# Reshaping a minibinder for a histidine phosphatase family protein

The target is a histidine phosphatase family protein from Gammaproteobacteria, and the binder is a 63-residue miniprotein.

Target sequence: MDRHELLILRHAKSAWNTGAPSDFERPLSKRGRRDAPRMGRFLARENLRPDYVVSSPATRARQTVVAVCSELDITEQEIHWDDRIYHASTGALMDVLSESPEEASRVLIAGHNPGLEVLVQTLSRAPVPMPGDWKLMPTAAVAHLDIPGRWCDLDGGIARLVSLTRAKSLKD

Starting binder: MKLYQFEVDLWRKDGDEENSIAIYIFVWASSEKEAHEKAKKIIKAIEGLKGYKADIQEMTIVA

Computed backbone of the complex, before any changes:
């Protein structure tokens, strides 16, 4: 029985008024640069090292996933960049994920809202309760899902949401 | 002309950024640059008059 895991990572807090020439190039804030490695250390402590990482190439996502992966001993060269993830619909995200190597037991995807929030809801077998602050996937959050079957057969409503972790719940 | 949605984190100037709320600003614009300029004016007004800080987190074209 195939058993896969999916980690869905939203980029950490981004900066406003940085002089960036485009939204694509808008970088992390000071808070985001703190939160990203903190989430990486959390994943390390929980033994959640992914063996396949795919990310939006937008600057804020790149900076986030590189910092997270550094805490997991995953080099930037090991990260797969996919332009489709930038401002992706849920359908585009599903396409990216369905192309994951079948031998990858744990995939991490890093990207942007609203696509990531909808993705969590679309994949989950059970309704996902909205938190009181209406932020299902705040910046730097990680959703952890248990995925039955092959990546190429990925479909809505098949996953079990194991946990959803916010950066602000972490102290380290 | 397209409709741009901006997700904006908003928190009290004298408070903790971790306790931010999300607000959504919608602007009609002909370009990304114009959309950001309109959103910037709204955010500056909020920060100037309400005792809040704000940061844009996402921009999405919704219409």
């Amino acid at each position: 029985m195939d058993r896969h895991e999916l980690l869905i990572l939203r980029h950490a807090k981004s900066a406003w008024n940085t002089g960036a020439p485009s939204d694509f190039e808008r970088p992390l804030s000071k808070r985001g640069r703190r939160d990203a490695p903190r989430m990486g250390r959390f994943l390390a402590r929980e033994n959640l090292r992914p063996d396949y990482v795919v990310s939006s190439p937008a600057t804020r996502a790149r900076q986030t996933v590189v910092a997270v992966c550094s805490e997991l001993d995953i080099t930037e060269q090991e990260i797969h960049w996919d332009d489709r993830i930038y401002h992706a619909s849920t359908g585009a995200l599903m396409d990216v994920l369905s192309e994951s190597p079948e031998e990858a037991s744990r995939v991490l995807i890093a990207g942007h809202n609203p696509g990531l929030e909808v993705l969590v809801q679309t994949l989950s077998r059970a309704p996902v309760p909205m938190p009181g602050d209406w932020k299902l996937m705040p910046t730097a959050a990680v959703a952890h899902l248990d995925i039955p079957g092959r990546w190429c057969d990925l479909d809505g409503g098949i996953a079990r949401l194991v946990s959803l972790t916010r950066a602000k719940s972490l102290k380290d | 002309m397209k409709l741009y949605q901006f997700e904006v984190d908003l928190w009290r100037k004298d408070g903790d950024e971790e306790n931010s709320i999300a607000i959504y600003i919608f602007v009609w614009a002909s370009s990304e640059k114009e959309a950001h300029e309109k959103a910037k004016k709204i955010i500056k007004a909020i920060e100037g008059l309400k005792g809040y800080k704000a940061d844009i987190q996402e921009m999405t074209i919704v219409a």

All structures and binding changes here are computed, not measured.

The target site consists largely of loops and is rich in positive charge. At the start, binder Glu7 pairs with target Arg10, and binder Glu58 with Arg10 and Arg60. A binder loop meets target Lys13, Arg31 and Lys168, while the binder's helix and third strand lie against target Trp16 and Asp23.

Each trial makes swaps in the template, the best design so far.

## Trial 1: Glu18 to Ser, Glu32 to Leu

Adding these swaps should leave binding about the same. In the binder loop, Ser18 gives up salt bridges to target Arg31 and Arg34; on the helix, Leu32 trades a hydrogen bond to target Asp23 for packing. The binder shifts, and new contacts with target Asp133 and Lys135 may offset the losses.

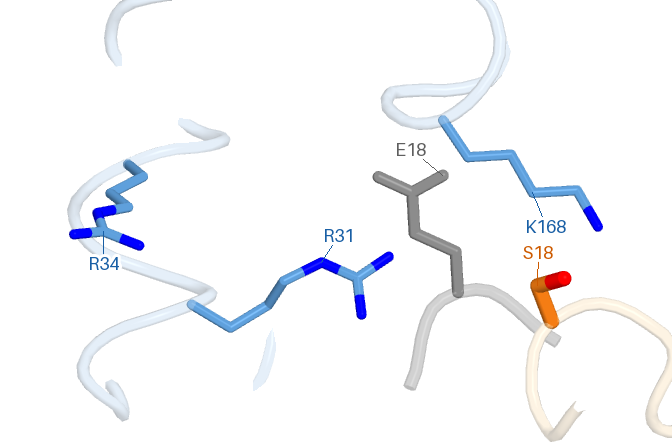
Binder Glu18 (gray) to Ser (orange), with target Arg31, Arg34 and Lys168 (blue). The close-ups each come from a single predicted structure, whose polar contacts are dashed; some don't hold up in repeat predictions, and the text doesn't count them.

## Trial 2: Ile21 to Ala, Glu32 to Gln

With this pair, predicted binding falls below the template's. Binder position 21 makes little contact either way, while Gln32 loses the hydrogen bond to target Asp23's backbone. Binder Glu18 also loses its salt bridge to target Arg31, which may contribute.

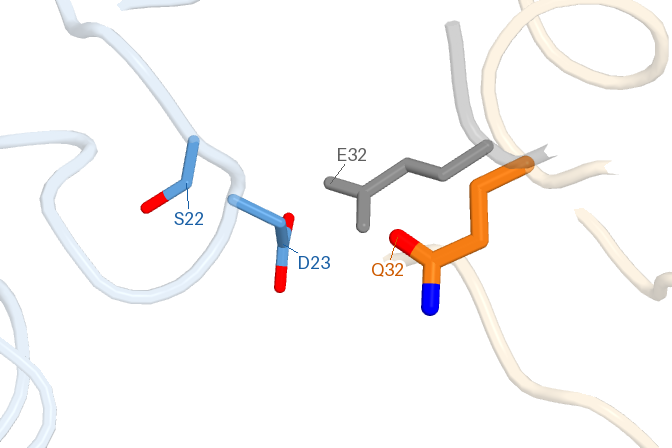
Glu32 to Gln, with target Ser22 and Asp23.

## Trial 3: Met59 to Gln, Val62 to Ile

These swaps are expected to give an equally good binder. Like methionine, binder Gln59 rests against target Asp23 and hydrogen-bonds through its backbone to His87. Binder position 62 makes no lasting contact in either form.

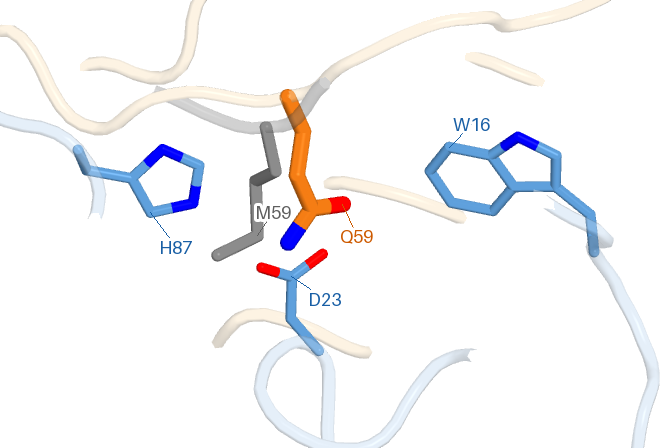
Met59 to Gln, with target Trp16, Asp23 and His87.

## Trial 4: Glu17 to Tyr, Glu18 to Asp

Adding these swaps should tighten binding. Binder Tyr17 gives up a salt bridge to target Lys13 but lies against both Lys13 and Arg31, whose long side chains suit an aromatic ring. The shorter binder Asp18 still pairs with Arg31. Combining packing with charge pairing may explain the gain, though neither swap is isolated. Both enter the template.

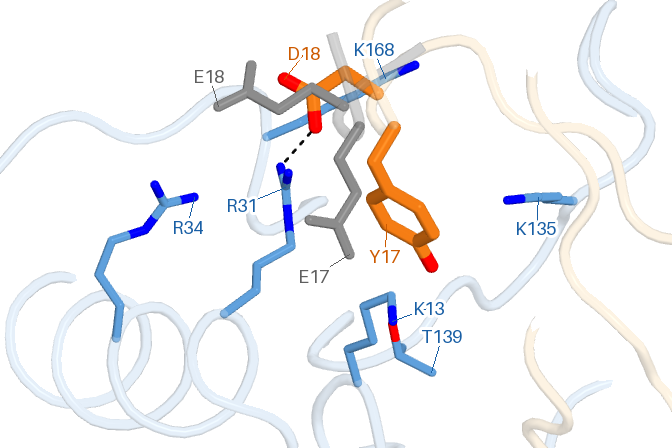
Glu17 to Tyr and Glu18 to Asp, with target Lys13, Arg31 and Lys168.

## Trial 5: Ile43 to Asn, Glu58 to Gln

Here modelled binding drops relative to the template. Neutral binder Gln58 keeps a hydrogen bond to target His11 but cannot form salt bridges with Arg10 and Arg60. Binder Asn43 loses isoleucine's packing against target Trp16. Either loss could be responsible.

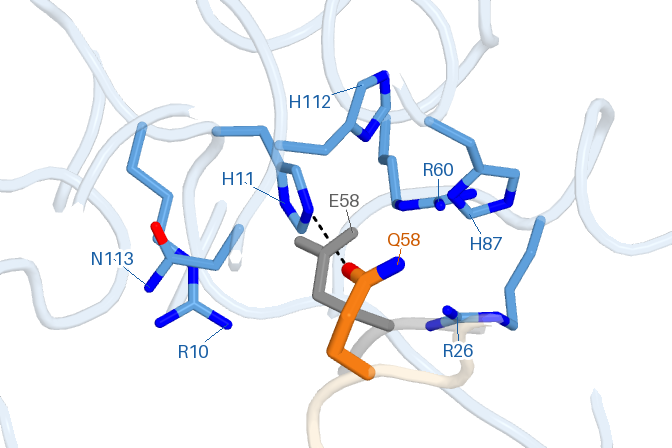
Glu58 to Gln, with target Arg10, His11 and Arg60.

## Trial 6: Met59 to Leu

Swapping in leucine is predicted to leave affinity about level. Binder Leu59 preserves the contacts with target Asp23 and His87. The His87 bond uses the binder's backbone, which probably explains this position's tolerance.

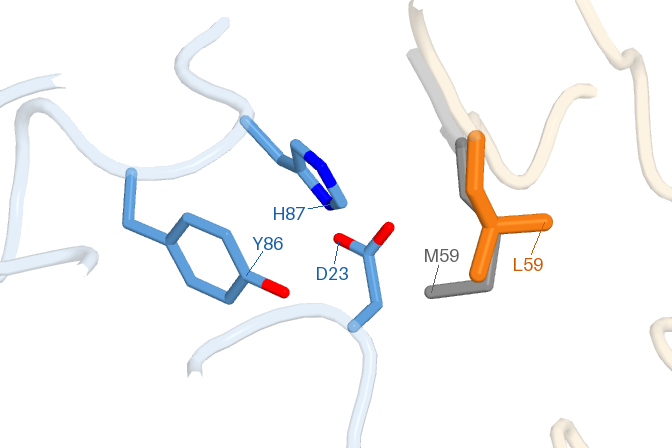
Met59 to Leu, with target Asp23, Tyr86 and His87.

## Trial 7: Tyr17 to Arg, Ile21 to Thr

Adding this pair should weaken binding. Binder Arg17 loses the ring's packing and brings positive charge near target Lys13, while binder Asp18 loses its salt bridge to target Arg31. These costs apparently outweigh binder Thr21's new hydrogen bond to target Asp133's backbone.

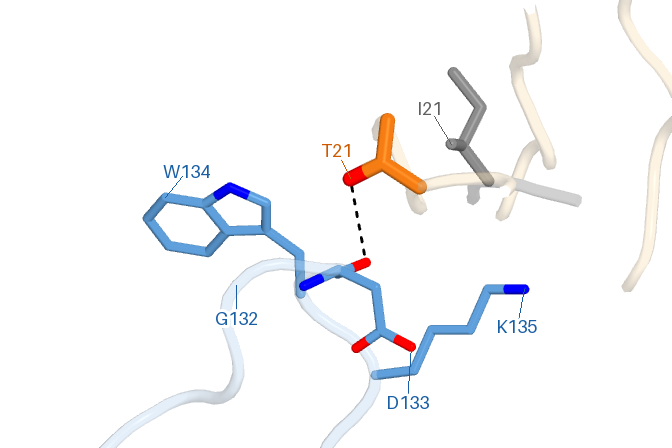
Ile21 to Thr, with target Asp133, Trp134 and Lys135.

## Trial 8: Ile56 to Tyr

With this swap, computed binding stays near the template's. Binder Tyr56 still touches target Trp16 and adds hydrogen bonds to Asp23 and Arg26. The contacts do not explain the lack of gain, and the template keeps isoleucine.

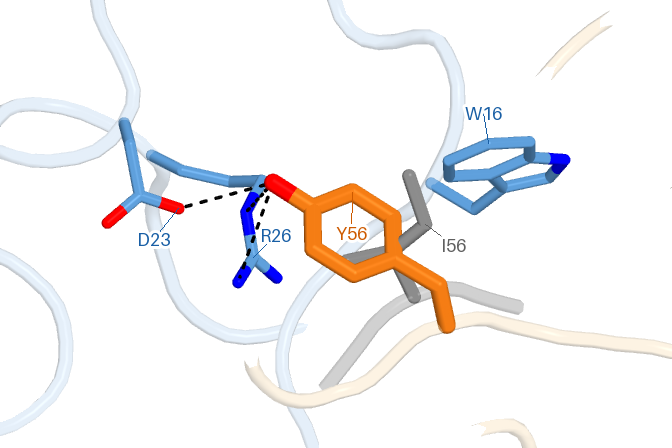
Ile56 to Tyr, with target Trp16, Asp23 and Arg26.

## Trial 9: Asp18 to Glu, Glu58 to Ser

These swaps are expected to give a weaker binder. Binder Glu18 retains the salt bridge to target Arg31, but short, neutral Ser58 loses those to Arg10 and Arg60, plus hydrogen bonds to target His11 and His112. That seems the likelier cause, although binder Tyr17 also loses its packing.

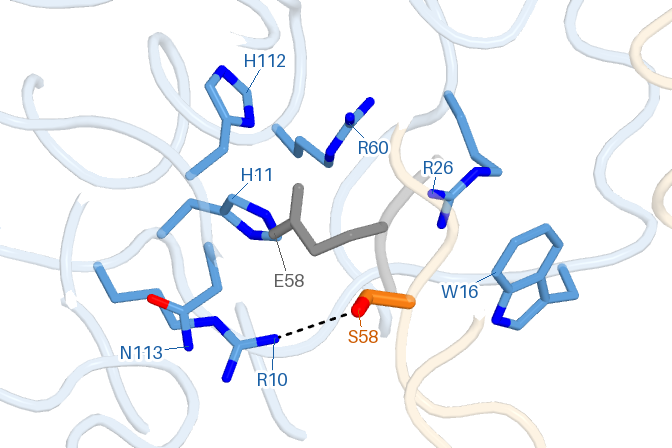
Glu58 to Ser, with target Arg10, His11, Arg60 and His112.

## Trial 10: Gln57 to Glu, Glu58 to Gln

Adding these swaps should make little difference to binding. Binder Gln58 again loses its salt bridges, but binder Glu57 and Asp9 now pair with target Lys13. Comparison with trial 5 suggests that a neighbouring acid can compensate, though that trial also changed binder Ile43.

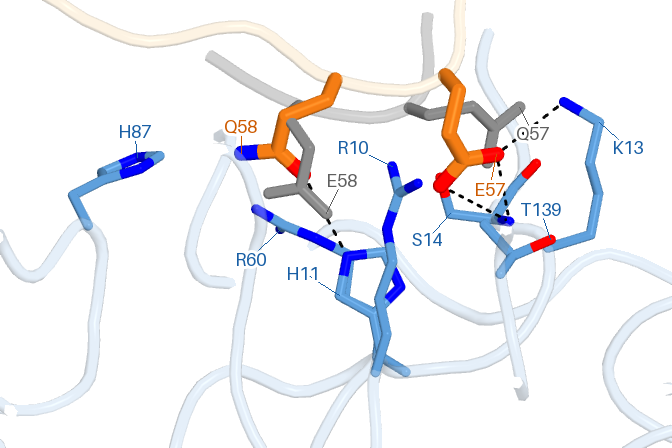
Gln57 to Glu and Glu58 to Gln, with target Arg10, Lys13 and Arg60.

## Trial 11: Glu7 to Phe

With this swap, predicted binding falls far below the template's. On the binder's first strand, Phe7 touches target Arg10 and Asn113, but the Arg10 salt bridge is gone. This isolated swap suggests that bulk cannot replace negative charge here.

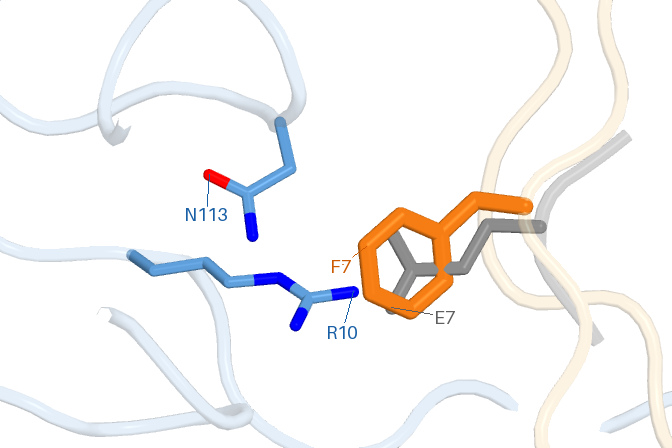
Glu7 to Phe, with target Arg10 and Asn113.

## Trial 12: His36 to Tyr

Swapping in tyrosine is predicted to give a stronger binder. On the binder helix, histidine only grazes target Asp23, whereas Tyr36 hydrogen-bonds to Asp23 and Arg26, probably thanks to its longer reach. Binder Glu32 also no longer sits close to Asp23's like charge. Tyr36 joins the template.

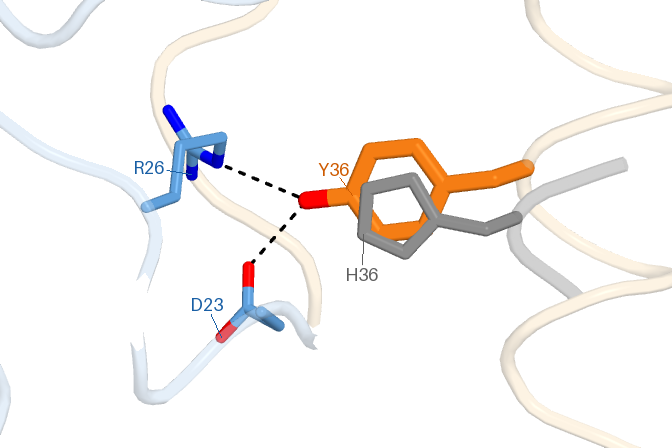
His36 to Tyr, with target Asp23 and Arg26.

## Trial 13: Tyr17 to Pro, Asp18 to Glu

Adding this pair should loosen binding. Binder Pro17 loses tyrosine's packing against target Lys13 and Arg31, and binder Glu18 pairs with target Arg34 instead of Arg31. Proline may also constrain the loop unfavourably.

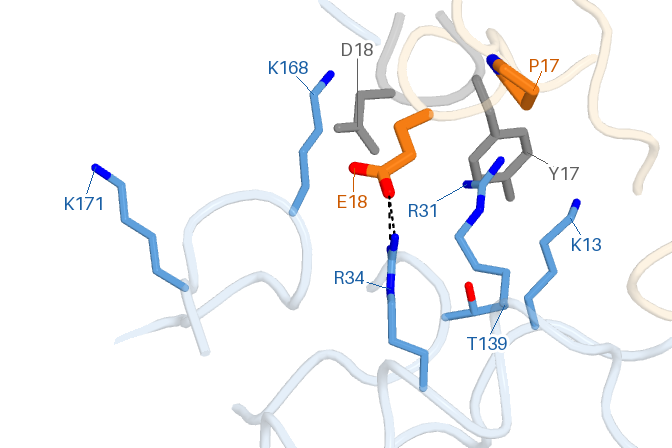
Tyr17 to Pro and Asp18 to Glu, with target Lys13, Arg31 and Arg34.

## Trial 14: Ile46 to Leu, Met59 to Leu

Here modelled binding roughly matches the template's. Binder position 46 has no persistent target contact before or after, and Leu59 again preserves methionine's contacts, consistent with the flat result.

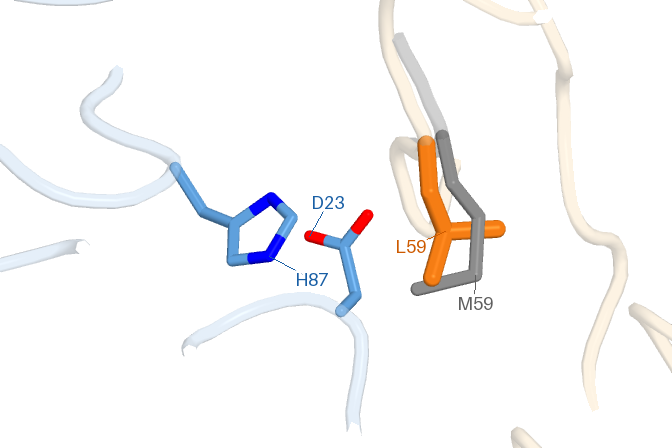
Met59 to Leu, with target Asp23 and His87.

## Trial 15: Ile56 to Pro, Gln57 to Val

These swaps are expected to give a tighter binder. Binder Pro56 keeps the packing against target Trp16 and adds a backbone hydrogen bond to it. Binder Val57 retains only its backbone bond to target Ser14. Elsewhere, binder Phe6 meets Trp16 and binder Ala22 bonds backbone to backbone with target Asp133, while binder Tyr36 releases target Asp23 and Arg26. The gain may reflect a better overall fit, with neither swap separately creditable. Both enter the template.

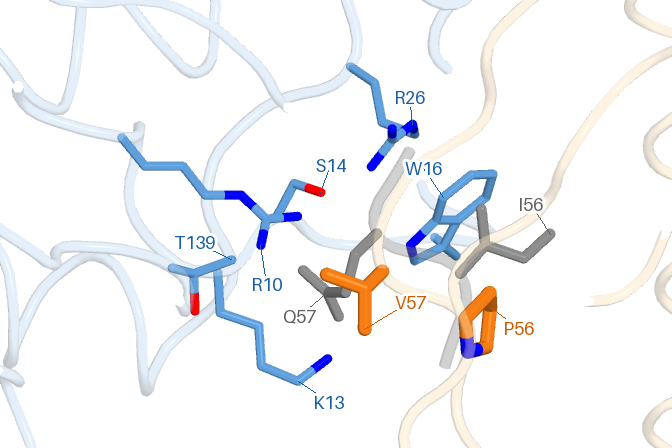
Ile56 to Pro and Gln57 to Val, with target Ser14, Trp16 and Arg26.

## Trial 16: Tyr17 to Phe, Pro56 to Asp

Adding these swaps should make binding much weaker. Binder Asp56 leaves target Trp16 for Lys13, and binder Phe17 makes no lasting contact. The binder shifts, and its Glu7 and Asp18 lose their salt bridges. The damage thus appears widespread and cannot be assigned to one swap.

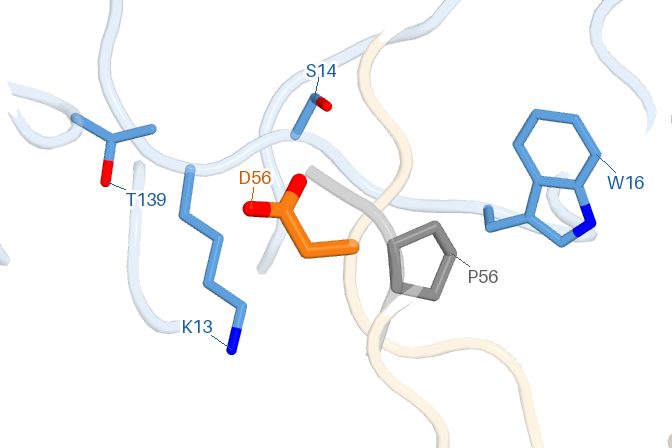
Pro56 to Asp, with target Lys13, Ser14 and Trp16.

## What this target wants

The best design comes from trial 15 and carries Tyr17, Asp18, Tyr36, Pro56 and Val57. It is predicted to bind far better than the starting binder, with a confidently modelled interface.

Final binder: MKLYQFEVDLWRKDGDYDNSIAIYIFVWASSEKEAYEKAKKIIKAIEGLKGYKADPVEMTIVA

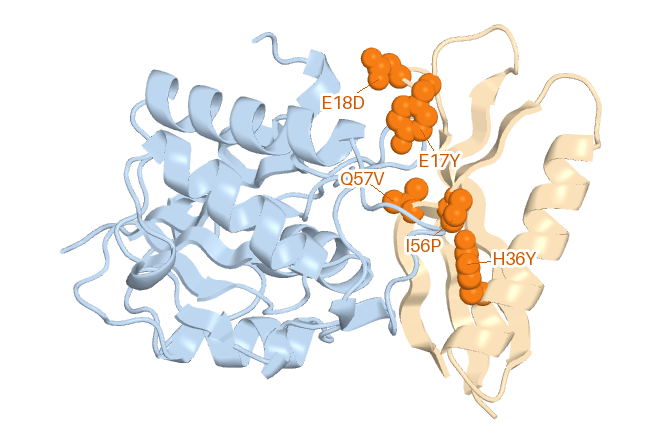
The final complex, with the target pale blue, the binder pale orange and changed side chains as orange spheres.

The predictions favor acids facing the target's arginines: binder Glu7 at Arg10, Glu58 at Arg10 and Arg60, and Asp18 at Arg31. They favor tyrosine at binder position 17, against target Lys13 and Arg31, and at position 36, where it ultimately touches target Trp16 and hydrogen-bonds to Asn17. On the binder's third strand, compact Pro56 and Val57 do well together, offering backbone bonds to target Trp16 and Ser14, while position 59 accepts methionine, leucine or glutamine.

The clearest thing to avoid is trading binder Glu7 for a hydrophobic ring. With less certainty, because the swaps come in pairs, the predictions also disfavor arginine or proline at binder position 17, Phe17 combined with Asp56, and removing Glu58's charge without supplying an acid nearby.